Engineer: What surface does the nanobody cover on this target, a bacterial HNH nuclease domain-containing protein?

The target sequence is: MVRELKEKYNHRCQICGLQLYKGNGEYYSEGHHLRPLGREHFGVDDEDNIIILCPNHHMEFDYGVIAIDPKTKRIIHVDPKNEFHDKNLVNKRNLKNDYLIYHLENVFVTR

The starting nanobody is: EVQLVESGGGLVQAGGSLRLSCVASGITIDDRPMAWYRQPPGNERDWVATIYREATRYADSVKGRFTVSRDNAKNTLYLQMNSLEPEDTATYYCWDYTSRIWGQGTLVTVSS

Analyst: It covers a helix bearing the target's I101, L104, E105 and F108, the tail from V109 to R111, and a neighbouring patch of strands and loops from D69 to D86. Numbering is sequential along each chain, with no antibody scheme. All the structures and binding effects here are computed, and none is measured.

Engineer: The first design carries two binder mutations, P33V in CDR1 and R57G in CDR2. What happens?

Analyst: Predicted affinity is higher, making this the best design so far. V33 rests on the target's L104, as proline did. R57 hydrogen-bonded to the backbone of the target's G64, F108 and V109, whereas glycine only grazes V109 and T110. The binder's T50 now reaches V109, and its R53 loses contact with E105. Removing the long arginine may let CDR2 settle differently, but neither mutation can be credited alone.

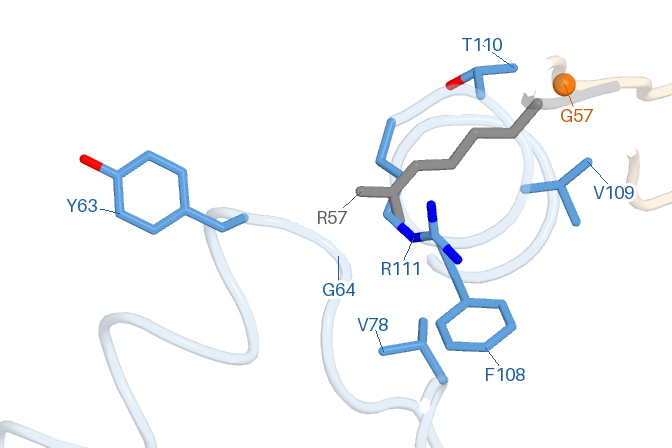
R57G near the target's F108, V109, T110 and R111, with the old side chain gray, the new one orange and target residues blue. Each close-up shows one of several predicted models, with close polar atoms joined by dashes; the text follows the consensus of the predictions, so the two can differ.

Engineer: Keeping both of those, what about V33D with T50M?

Analyst: Predicted affinity falls sharply, and no reliable pose emerges. V33 lay against the target's L104, and T50, in CDR2, against V109. Aspartate may be costly to bury beside leucine, and methionine may be too long for its space. Either could be responsible.

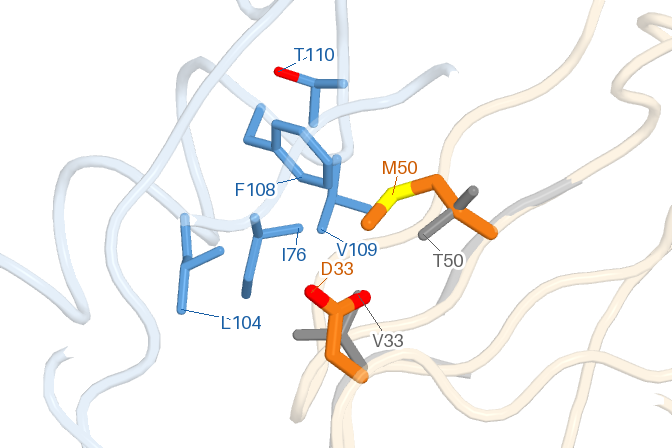
V33D and T50M laid onto the earlier pose, near the target's L104, F108 and V109.

Engineer: Back on the best design so far, what does A55F in CDR2 do?

Analyst: The predicted effect is strongly negative. Alanine's methyl group sat against the target's E105 and V109, and with phenylalanine the complex has no dependable arrangement. This mutation comes alone, so the likely reading is that a benzyl group does not fit there.

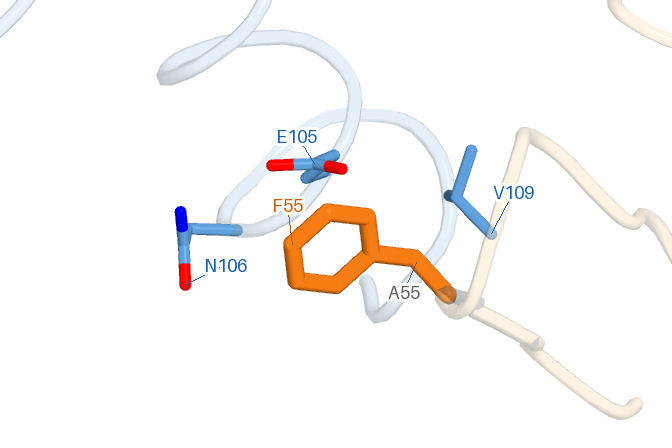
A55F laid onto the earlier pose, beside the target's E105, N106 and V109.

Engineer: And R53N, in the same loop?

Analyst: Predicted affinity is about the same. Arginine leaned on the target's I101, while the shorter asparagine makes a hydrogen bond to E105 instead. One modest contact seems to replace another, and the best design so far keeps R53.

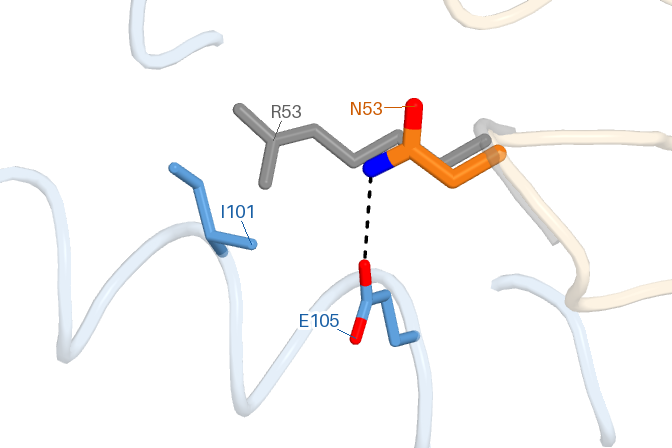
R53N with the target's I101 and E105.

Engineer: How does Y52R fare, one position earlier?

Analyst: It gives much lower predicted affinity, with no convincing placement of the nanobody. The tyrosine ring spread across the target's I101, L104 and E105. Arginine could in principle pair with that glutamate, but a flexible, charged chain is probably a poor cover for the two hydrophobic residues.

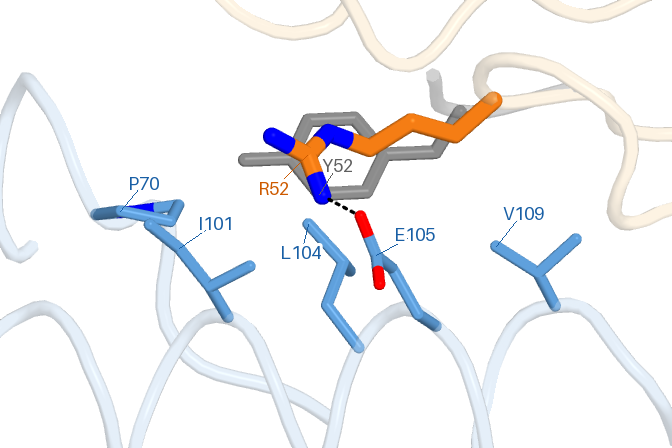
Y52R facing the target's I101, L104 and E105.

Engineer: What comes of A55V together with Y97F in CDR3?

Analyst: The predicted effect is roughly neutral, so neither is carried forward. V55 touches the target's E105 and V109 just as alanine did, and F97 keeps tyrosine's contacts with I76, H85 and F108. The binder's R53 also gains a salt bridge to E105, without a net benefit. Position 55 apparently accepts a small increase in size, and the hydroxyl at 97 looks dispensable in this design.

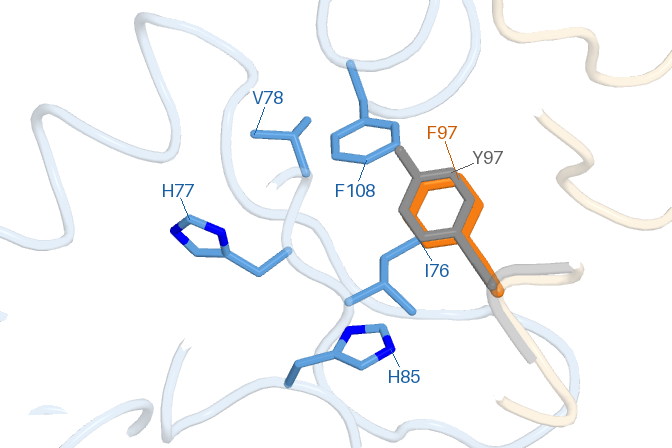
Y97F among the target's I76, H85 and F108.

Engineer: What about Y52V and T56D, both in CDR2?

Analyst: Predicted affinity drops a long way, and the binding geometry is uncertain. Valine is hydrophobic but probably too short to span the target's I101, L104 and E105 as the ring did. T56 only skimmed V109 and T110, though a new charge there could also contribute.

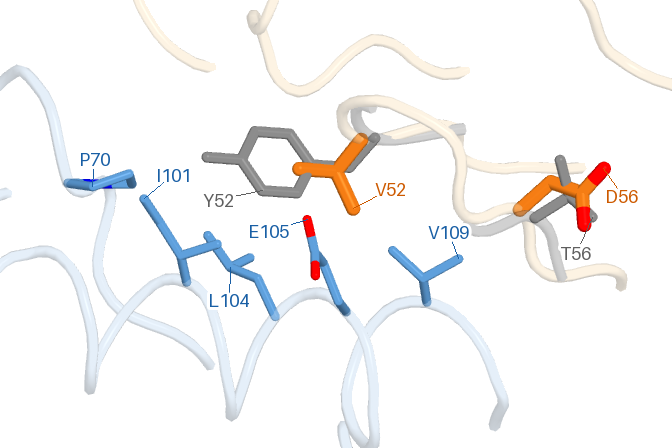
Y52V and T56D near the target's I101, L104, E105 and V109.

Engineer: Suppose the only mutation is T50W?

Analyst: That has a large negative predicted effect and leaves no trustworthy pose. Threonine fitted against the target's V109, and the much larger indole probably crowds the tail. This also fits the earlier result with methionine, although that design had a second mutation.

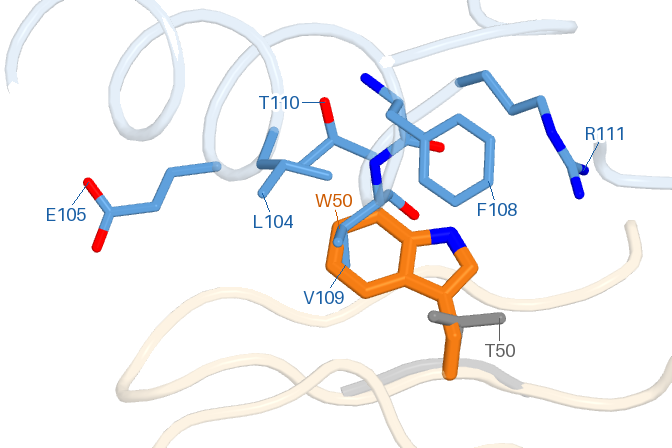
T50W laid onto the earlier pose, near the target's F108, V109, T110 and R111.

Engineer: How does G57P do when paired with R100K in CDR3?

Analyst: Predicted affinity is far lower, with no settled complex. G57 had little contact with the target, but proline restricts the backbone and could distort the end of CDR2. R100 lay against the target's H85 and formed a salt bridge with D86. Lysine preserves the charge, which makes proline the more natural suspect, though the pair cannot be separated.

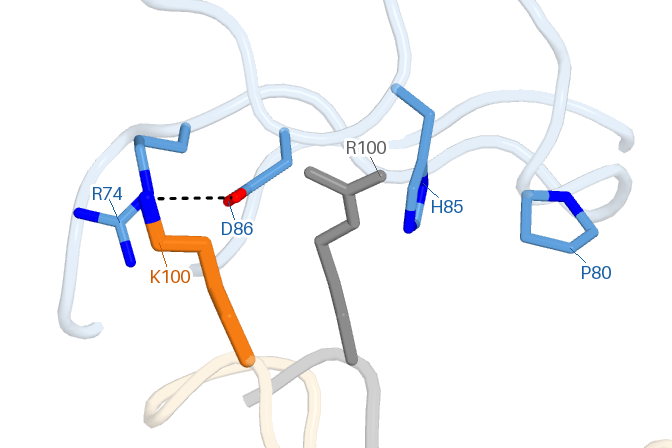
R100K near the target's P80, H85 and D86.

Engineer: What is the result of A55R plus W95F in CDR3?

Analyst: The predicted effect is heavily negative, and the nanobody finds no clear position. Arginine may overfill the spot beside the target's E105 and V109, as phenylalanine seemed to, despite its complementary charge. The smaller ring at 95 might also lose some of tryptophan's packing on the target's P80.

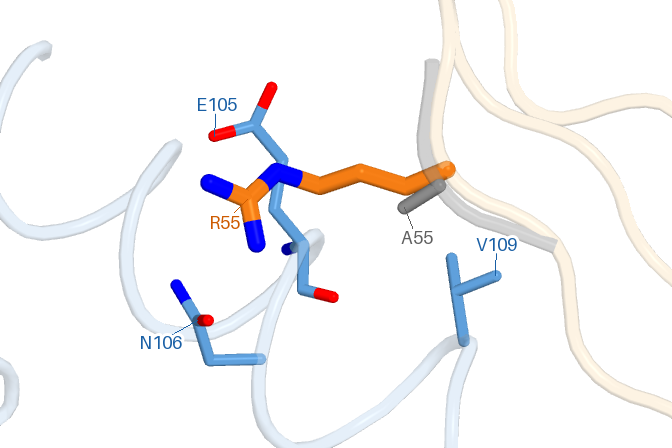
A55R laid onto the earlier pose, beside the target's E105, N106 and V109.

Engineer: And Y52N combined with T56S?

Analyst: Much lower predicted affinity results, without a credible bound structure. Serine is a mild change at a position that hardly meets the target. Suspicion therefore falls on asparagine, which is small and polar where tyrosine covered the target's I101 and L104, but that remains an inference.

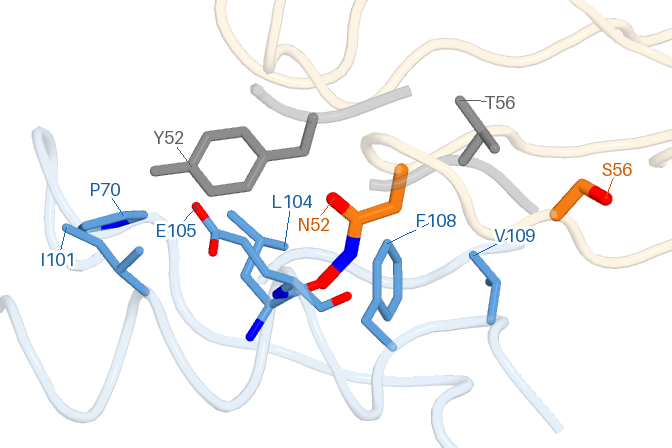
Y52N and T56S near the target's I101, L104, E105 and V109.

Engineer: What happens with Y52W and R100Y?

Analyst: The predicted effect is strongly negative, and the pose is unresolved. Tryptophan keeps an aromatic face for the target's helix, but its double ring may be too wide. Tyrosine at 100 cannot make the salt bridge to the target's D86 and puts a rigid ring near H85. Either change could account for the loss.

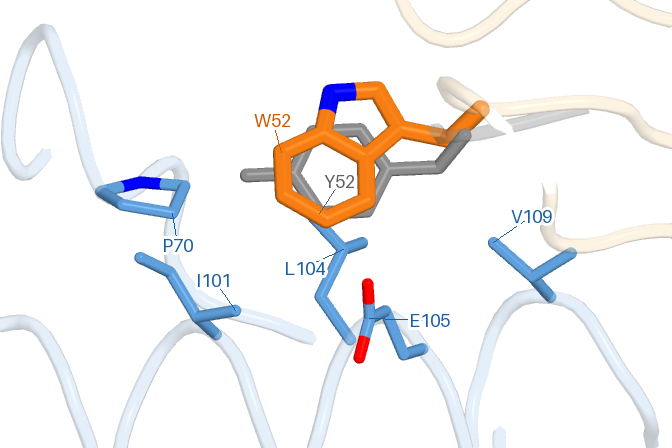
Y52W facing the target's I101, L104 and E105.

Engineer: How about R53K with T56W?

Analyst: Predicted affinity falls steeply, and no binding mode stands out. R53 touched the target's I101, yet it could become asparagine with little effect, so lysine seems an unlikely cause. More plausibly, tryptophan is too bulky where threonine just brushed the target's V109 and T110.

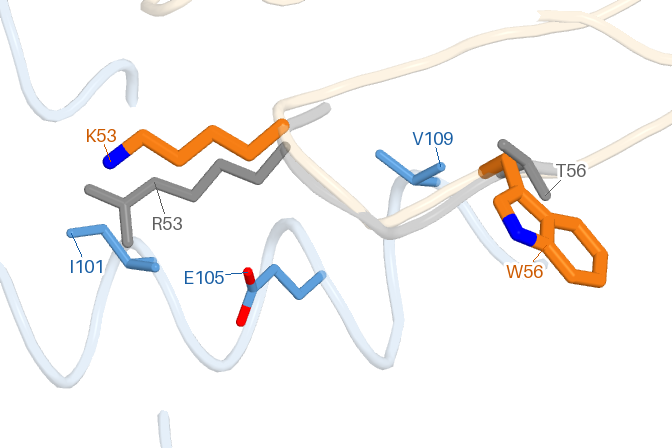
T56W and R53K laid onto the earlier pose, near the target's I101, E105 and V109.

Engineer: What do Y52F and R100T give?

Analyst: Predicted affinity is higher, and this becomes the best design so far. F52 keeps the ring's contacts with the target's I101, L104 and E105, and dropping the hydroxyl may suit that partly hydrophobic surface. T100 still touches the target's D86 but gives up the salt bridge and the contact with H85. A salt bridge from the binder's D31 to the target's K71 goes too. The contacts do not explain the gain or show which mutation supplies it, but those two bridges are evidently not essential to the modelled complex.

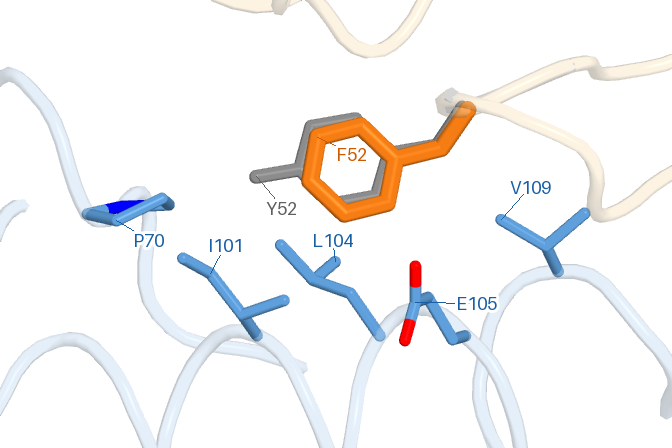
Y52F against the target's I101, L104 and E105.

Engineer: With F52 and T100 in place, what does T98R in CDR3 do?

Analyst: The predicted effect is positive, so R98 joins the best design so far. Threonine made a hydrogen bond to the target's D69 and touched K71. Arginine forms a salt bridge with D69 and lies along K71 and T72, which seems to outweigh having its charge near that lysine. Elsewhere, the binder's V33 gains contact with F108, and its Y97 now meets V78 and hydrogen-bonds to that residue's backbone.

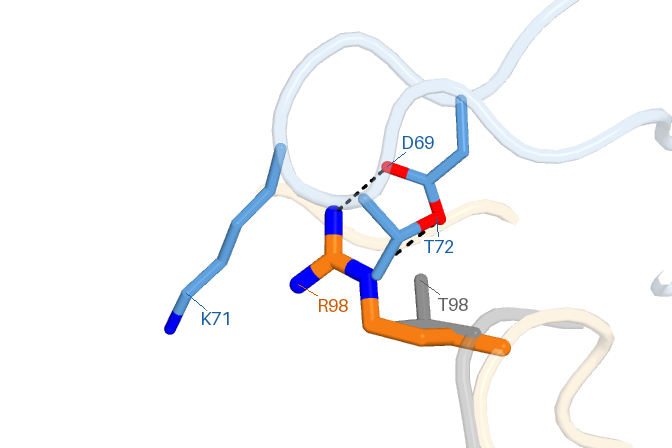
T98R with the target's D69, K71 and T72.

Engineer: From there, what about F52W and Y97E?

Analyst: Predicted affinity is much lower, and no well-defined complex forms. Y97 nestled among the target's I76, V78 and H85, with hydrogen bonds to V78 and H85. Glutamate removes the ring and brings a charge into largely nonpolar surroundings. Tryptophan at 52 may again be too large for its place on the helix, though it never appears as a lone mutation.

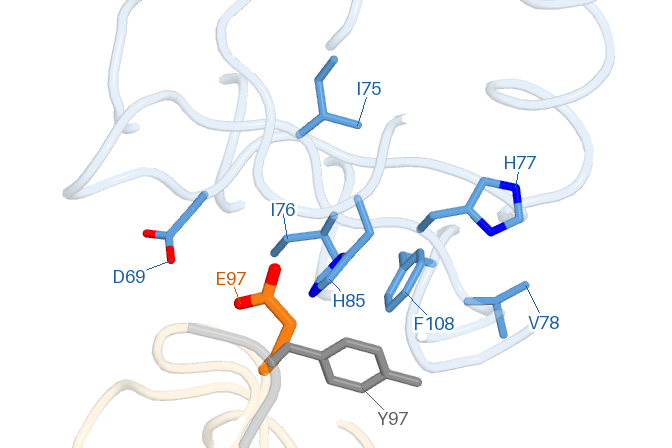
Y97E laid onto the earlier pose, near the target's I76, V78, H85 and F108.

Engineer: Which design is best overall?

Analyst: The one with P33V, Y52F, R57G, T98R and R100T. Its predicted affinity is far higher than that of the starting nanobody, and confidence in the modelled interface is moderate.

Its sequence is: EVQLVESGGGLVQAGGSLRLSCVASGITIDDRVMAWYRQPPGNERDWVATIFREATGYADSVKGRFTVSRDNAKNTLYLQMNSLEPEDTATYYCWDYRSTIWGQGTLVTVSS

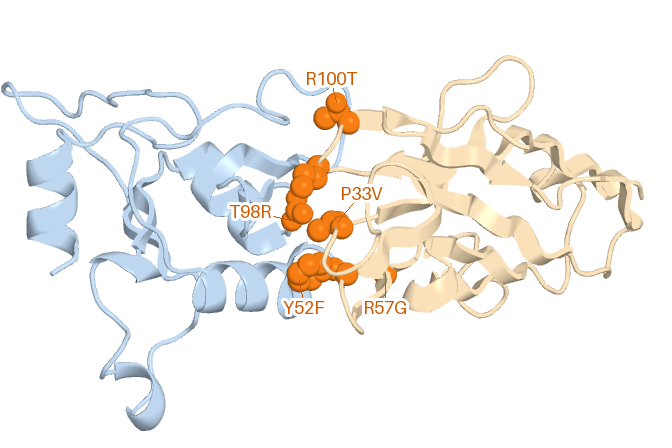
The whole final complex, with the target pale blue, the binder pale orange and the side chains that differ from the start as orange spheres.

Engineer: So what does this target want from a binder?

Analyst: On the helix and tail, the predictions favor a close, mostly hydrophobic fit. That means a single aromatic ring at binder position 52 over I101, L104 and E105, valine at 33 against L104 and F108, and small side chains at 50 and 55 beside V109. Position 53 accepts arginine or asparagine, and glycine at 57 is favored in company with V33.

On the other patch, they favor an aromatic ring at 97 among the target's I76, V78 and H85, and arginine at 98 to pair with D69. The binder's Y37, W95 and W102 gather around the target's P80, while position 100 can do without a positive charge for D86.

The clearest things to avoid are bulky rings at 50 or 55 and arginine at 52, each of which lowers predicted affinity on its own. Paired mutations give weaker warnings against short side chains or tryptophan at 52, acidic residues at 33 or 97, bulk at 56 and proline at 57.